# Shaping a nanobody against limonene-1,2-epoxide hydrolase

The target is a bacterial limonene-1,2-epoxide hydrolase: MIEIKSPAVEQWFECWNSGNIEDLPIADDFTHTSPFGTIEGKKRYLEIVAKNKQDFLGNTLIVTKQITEGTHVCVQFEQSNKNTGLEMTVCEWYELEGDVIKSIRSFYNIGNAEITG

The binder starts as this nanobody: EVQLVESGGGLVQPGGSLTLSCAASGFTSSDLIMAWYRQAPGKKRELVAGISAGGYTKYMDSVKGRFTISRDNAKNSVYLQMNSLRAEDTAVYYCATADPNPFFYLSEGSMDLWGQGTLVTVSS

Predicted complex (target, then binder):
Amino acid sequence: MIEIKSPAVEQWFECWNSGNIEDLPIADDFTHTSPFGTIEGKKRYLEIVAKNKQDFLGNTLIVTKQITEGTHVCVQFEQSNKNTGLEMTVCEWYELEGDVIKSIRSFYNIGNAEITG
Amino acid sequence: EVQLVESGGGLVQPGGSLTLSCAASGFTSSDLIMAWYRQAPGKKRELVAGISAGGYTKYMDSVKGRFTISRDNAKNSVYLQMNSLRAEDTAVYYCATADPNPFFYLSEGSMDLWGQGTLVTVSS
Repeated sequence: MIEIKSPAVEQWFECWNSGNIEDLPIADDFTHTSPFGTIEGKKRYLEIVAKNKQDFLGNTLIVTKQITEGTHVCVQFEQSNKNTGLEMTVCEWYELEGDVIKSIRSFYNIGNAEITG
Repeated sequence: EVQLVESGGGLVQPGGSLTLSCAASGFTSSDLIMAWYRQAPGKKRELVAGISAGGYTKYMDSVKGRFTISRDNAKNSVYLQMNSLRAEDTAVYYCATADPNPFFYLSEGSMDLWGQGTLVTVSS
């Protein structure tokens, strides 16, 4: 496991690995973009995550690659859950603003998705 | 009035087909996750299929290859095409909606709005 240089990004992974989403170091106007859309605002993001809390119980995130340039961090990590057998590789781009994460763009394989409509 | 209304349930023989429909009214569903759940007598409600706003789909293992979820945003509706029906598919089928989330989780607790359900009976 490689050491994460950014304190905010390090805290992001610590929160997810411990399941303590209340301490996520995100800006009030945080945005999170994934293959499934963009979530705008810290309050909205935390509400959605809390609704899905059962799905991230027992998740382990292991950082395998990191690139930092200015206020941007790109991380590749392996996400697994022993209880469900989930395994996936995720690449995320973090934009930092001071001590917090301003935005994340998340990339990963969507598995056996069928594109409809 | 904000609601989801399922239709298309009925009695069908094993091996038969049915199409379920779910119409949303009082709100626009195009930006939401739409899902089908089912509940057999004496069992907990379980996910059958889900579809994201962008068209990504998920299915429970036992229905893969037999069931197809689709949506028609112009009609504010979601559909479940059920083929090769089996006795174990007998259940009340529910339509539900949820906000998008980063990993397309479809936990029952994530659903914000539920329909009344439509009964599907597969019997010879």

The target site combines hydrophobic side chains (F36, I48, F56, M88) with charged and polar helix residues (R44, K51, Q54, D55). The nanobody's CDR3 covers much of this surface, while CDR2 meets the target loop from I110 to T116.

Numbering is sequential along each chain, not an antibody scheme, and residues are the binder's unless marked as the target's. All structures and effects on binding are a prediction model's plausible guesses, not measurements.

## 1. CDR2 and the middle of CDR3

What happens with S52N, N101S, F103W and F104I together? By the model, this variant is far less likely to bind than the start. Originally N101 rests against target N52, F103 against target M88 and Y108, and F104 against target F36. The variant cannot be placed reliably, so no single mutation can be blamed.

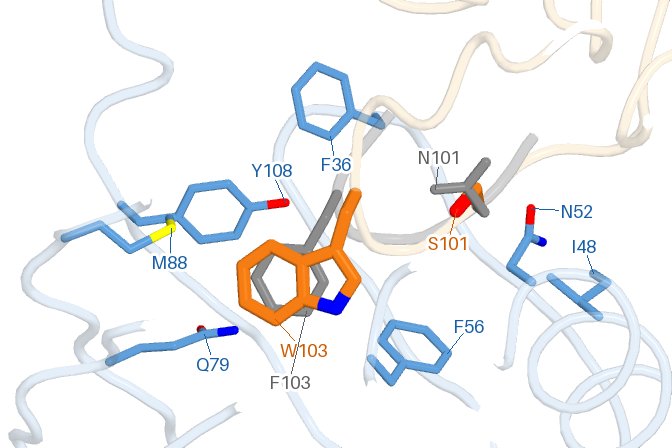
F103W and N101S near target N52, M88 and Y108, with old side chains gray, new ones orange and target residues blue. Only one of the repeated predictions is pictured each time, with dashes for its possible hydrogen bonds; the description keeps to bonds found in a majority of the models.

## 2. Positions 31 and 105

How do D31N and Y105V fare? Predicted binding becomes more likely, and this is the new running best. Neither residue at 31 holds a contact, while valine meets target N52 and D55 as tyrosine did. The pose shifts, bringing N101 and P102 onto target F56 and breaking D99's salt bridge to target K51. The smaller valine may let the loop settle differently, though the mutations are not separated.

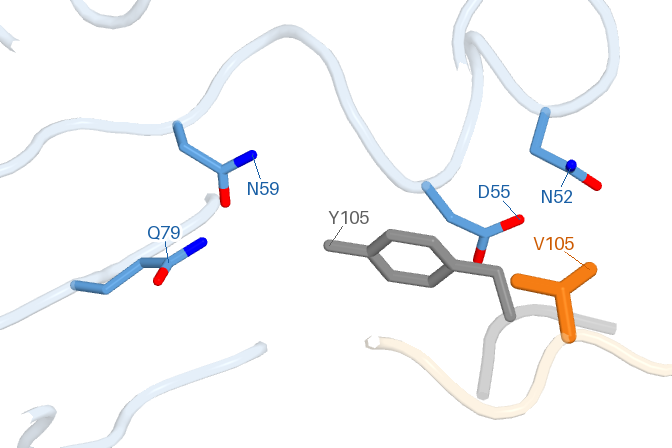
Y105V beside target N52 and D55.

## 3. Positions 99 and 101

Suppose two polar residues turn hydrophobic, through D99M and N101V? The model finds binding far less likely. In the running best, D99 pairs with target R44 and touches target I48, and N101 lies against target F56. With no dependable pose for the variant, the cause stays open.

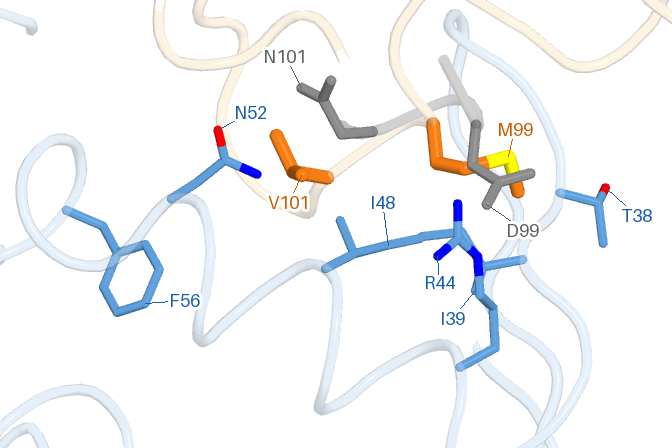
D99M and N101V near target R44, I48 and F56.

## 4. Positions 101 and 109

What about N101L with G109D? The predicted chance of binding falls sharply. Leucine touches target I48 and N52 as well as F56, while position 109 loses its faint contact with target K51. Other contacts rearrange, and P102 leaves target H32. Extra hydrophobic contact at one position may come at its neighbours' expense.

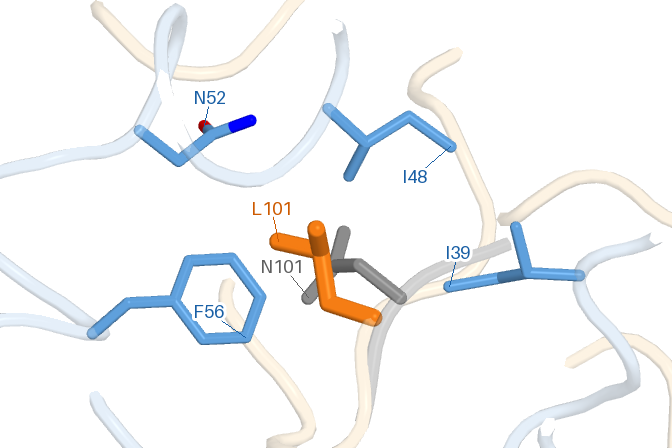
N101L among target I48, N52 and F56.

## 5. Two branched side chains

Does D99T with N101V behave differently? It too is far less likely to bind, by the model. No trustworthy pose shows what becomes of the contacts with target R44, I48 and F56. Every replacement of N101 has accompanied a large loss, suggesting that its small amide suits the spot, although it never changes alone.

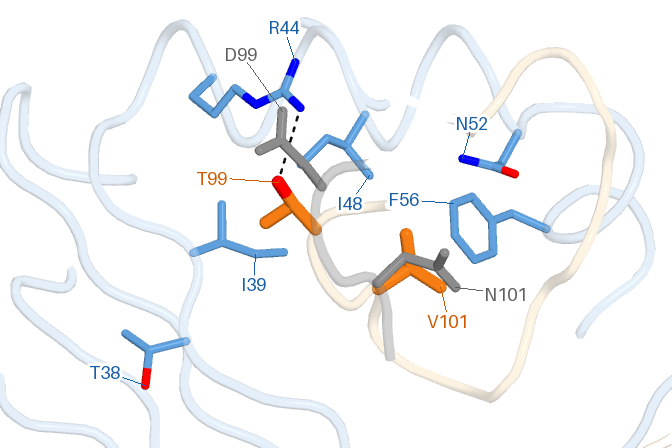
D99T and N101V near target R44, I48 and F56.

## 6. Two arginines

What do K58R and S107R bring? The model rates binding more likely, so both join the running best. Position 58 has no steady contact before or after. S107 only grazes target N52, whereas R107 lies along target Q54 and forms a salt bridge with target D55. A long, positive side chain reaching that acid is the likeliest explanation.

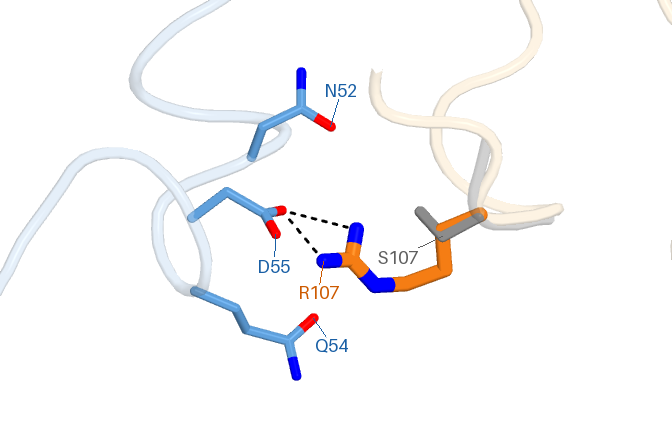
S107R beside target N52, Q54 and D55.

## 7. Glycines, a proline and a ring

Where do G55R, P102L, F103N and G109Y lead? To a variant predicted to be much less likely to bind. R55 gains hydrogen bonds to target T116, and Y109 bonds to target D55. But L102 lacks proline's backbone hydrogen bond to target Y108, and N103 only brushes target F56, where the ring used to sit. The new bonds apparently cannot make up for a loosened CDR3.

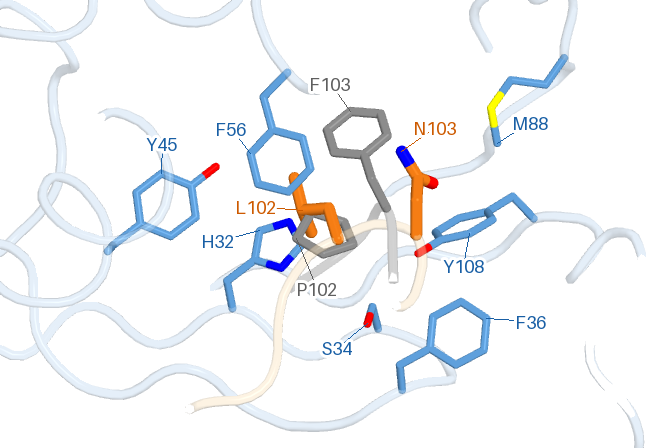
P102L and F103N near target H32, F56 and Y108.

## 8. Changes of size and polarity

How does the site take S52L, F103W, V105N and S110W? Binding looks far less likely to the model, which finds no reliable pose. Beforehand, S52 touches target F36, F103 and V105 meet target D55, and S110 hydrogen-bonds to target K51 and N52. Crowding by the larger side chains is possible but unproven.

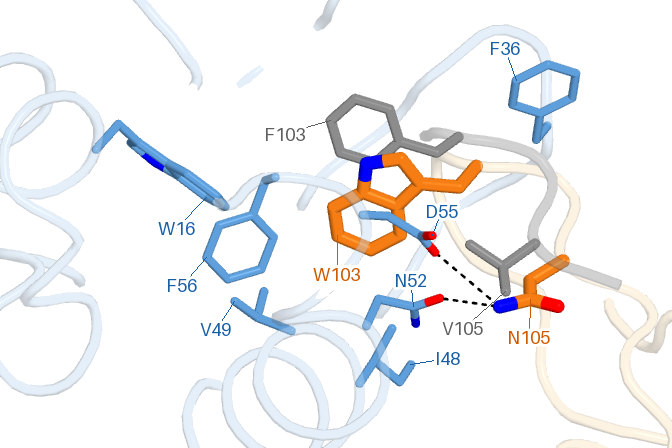
F103W and V105N near target N52, D55 and F56.

## 9. Prolines, a hydroxyl and an acid

What follows from N31D, D99P, F103Y and E108P? This variant is more likely to bind, by the model, and becomes the running best. Y103 keeps the ring against target D55 and F56 and adds a hydrogen bond to target Q79. P99 stays on target I48 without the salt bridge to target R44, so that bridge seems dispensable here. D31 gives up a hydrogen bond to the backbone of target T38, and position 108 still has no steady contact. The hydroxyl may help, as may stiffening by proline, but neither is isolated.

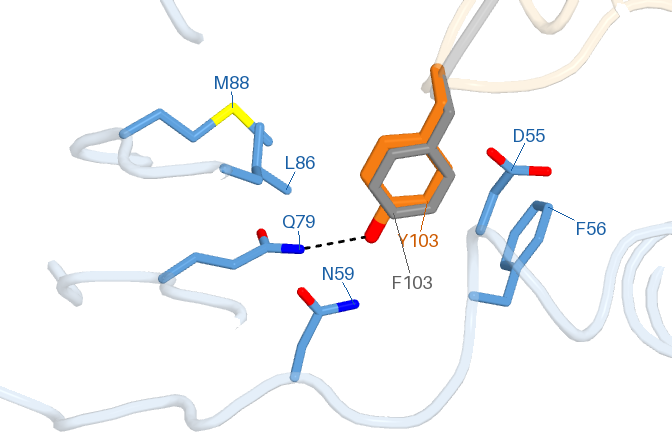
F103Y among target D55, F56 and Q79.

## 10. Modest substitutions

And S52V, F104L, G109A and S110T? Modelled binding becomes far less likely. V52 moves onto target F36, L104 stays there, and A109 still skims target K51. T110 has a backbone hydrogen bond to target K51 in place of serine's bond to target N52, and Y103 leaves target D55. These small shifts do not clearly explain so large a drop.

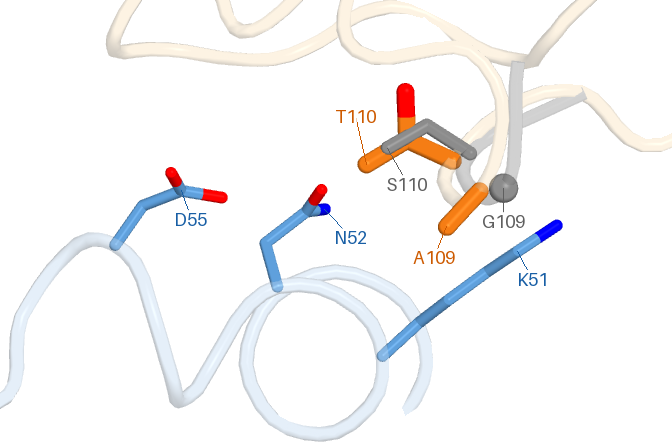
S110T and G109A beside target K51, N52 and D55.

## 11. Positions 32 and 100

What is the effect of L32V and P100L? The prediction swings strongly against binding. Position 32 remains off the interface. L100 presses on target F36 through I39, which proline merely grazes, but T57 leaves target T116 and M111 loses its backbone bond to target K51. Proline may matter more for loop shape than leucine does for contact.

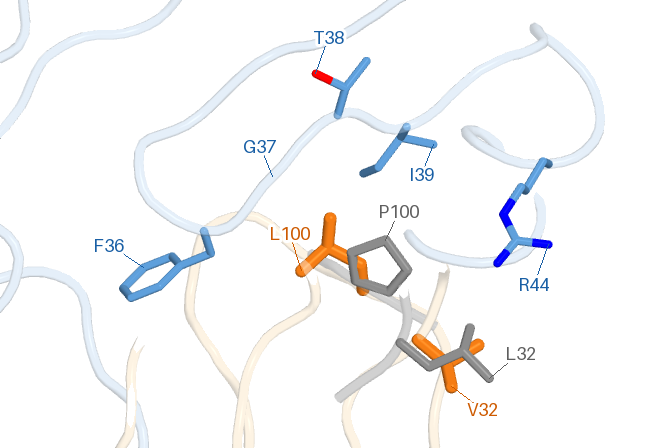
P100L and L32V, with target F36, G37, T38 and I39.

## 12. Across both loops

How do Y56W, R58N, V105L and D112E combine? They leave the nanobody far less likely to bind, by the model. W56 adds target P35 to its contacts, and L105 adds target N52. However, R58 by now hydrogen-bonds to the backbone of target I110 and touches target A113, and the shorter asparagine does neither. The acid at 112 also switches from target K51 to R44. Either change could contribute.

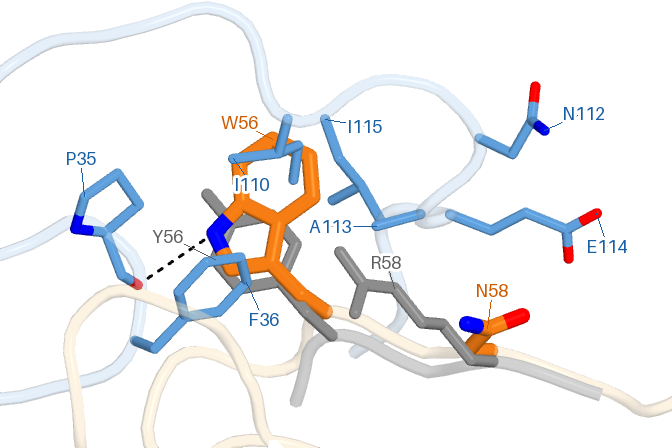
Y56W and R58N near target P35, F36, I110 and A113.

## 13. Positions 107 and 108

What if R107S and P108E restore two starting residues? The model judges binding much less likely and offers no firm pose. Serine cannot reproduce R107's salt bridge to target D55. P108 has no steady contact, so any role it plays is probably in shaping the loop.

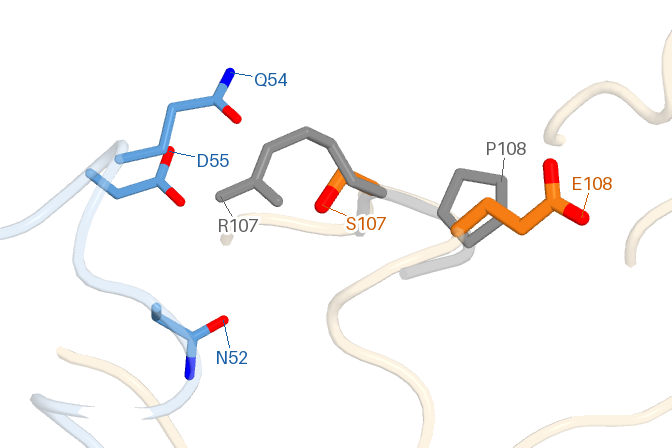
R107S and P108E laid onto the earlier design's pose, near target N52, Q54 and D55.

## 14. Positions 99 and 102

What comes of P99V and P102L? Binding is far less likely in the prediction, and the variant's placement is uncertain. P99 normally sits on target I48, and P102 on target H32 and F56. Both replacements are hydrophobic too, which points to proline's compact shape or backbone constraint as the missing ingredient.

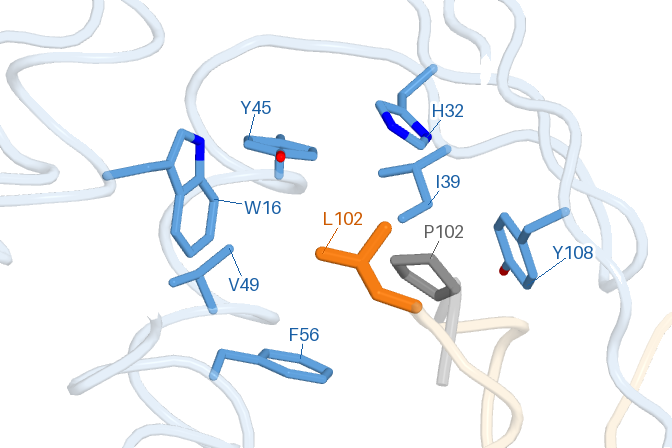
P102L near target H32, F56 and Y108.

## 15. Positions 58 and 103

How do the conservative mutations R58K and Y103F compare? By the model, the variant is less likely to bind. F103 keeps target F56 and meets target L86, but has no hydroxyl for target Q79. K58 bonds to the backbone of target I115 instead of I110, while G55 and T57 lose their backbone pairing with the target loop. Both mutations plausibly cost something.

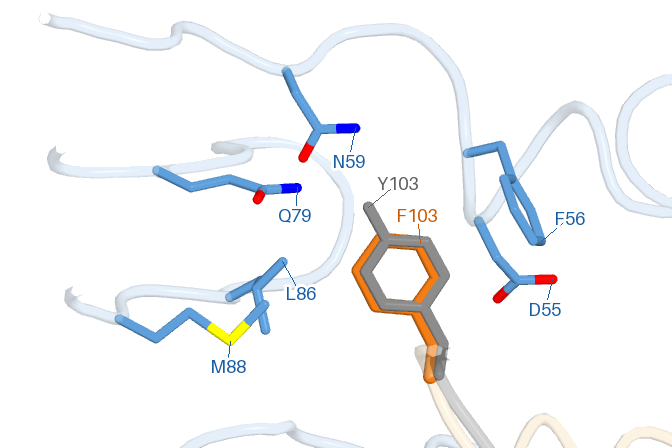
Y103F among target F56, Q79 and L86.

## 16. Adding positions 105 and 107

What if R58K and Y103F come with V105Y and R107S? Against the running best, predicted binding is far less likely. F103 moves to target Q79, M88 and Y108, and Y105 touches target N52 and D55. S107 offers target D55 a hydrogen bond instead of a salt bridge, and N101 and P102 leave target F56. The larger loss than in the previous variant suggests that V105, R107 or both help.

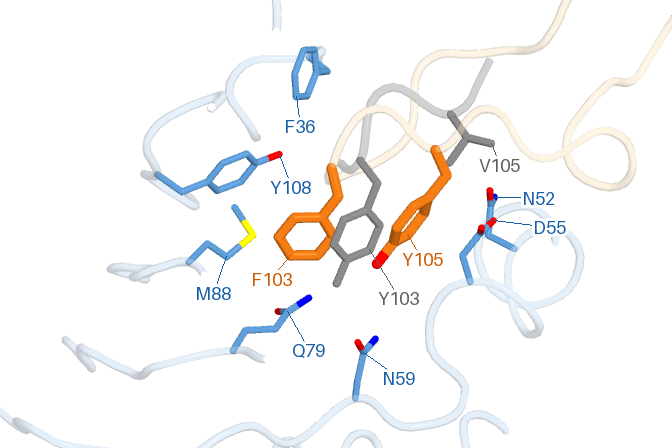
Y103F and V105Y near target D55, Q79, M88 and Y108.

## What the target wants

The overall best is variant 9, which the model finds far more likely to bind than the start, with a confidently predicted interface. It carries K58R, D99P, F103Y, Y105V, S107R and E108P: EVQLVESGGGLVQPGGSLTLSCAASGFTSSDLIMAWYRQAPGKKRELVAGISAGGYTRYMDSVKGRFTISRDNAKNSVYLQMNSLRAEDTAVYYCATAPPNPYFVLRPGSMDLWGQGTLVTVSS

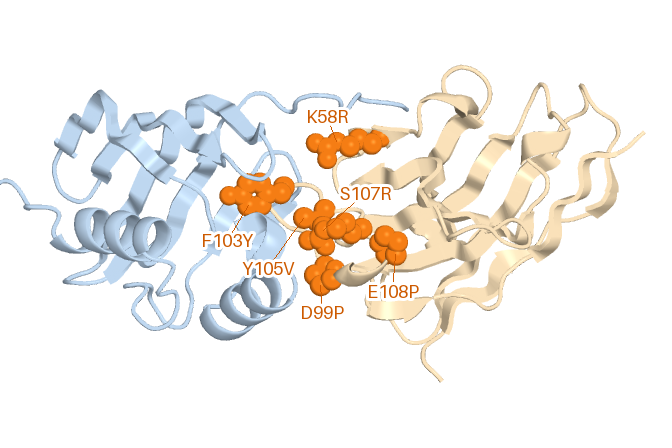
The final complex, target pale blue and binder pale orange, with side chains that differ from the start as orange spheres.

The predictions favor a CDR3 gathered around target F56: a small amide at 101, proline at 102, and tyrosine at 103, which also reaches target Q79. Nearby, they favor proline at 99 on target I48, phenylalanine at 104 on target F36, and a compact valine at 105. The polar edge is matched by R107 with target D55, S110 with target N52, and D112 with target K51.

In CDR2, they favor an aromatic Y56 against target F36 and the I110 loop, a long R58 reaching that loop's backbone, and backbone pairing through G55 and T57.

They disfavor variants that replace N101, exchange CDR3 prolines, put tryptophan or asparagine at 103, or enlarge S110. Because mutations always come in groups, each preference is an inference. Several variants gain local contact yet are predicted to be less likely to bind, so judge a mutation by what happens across the whole interface.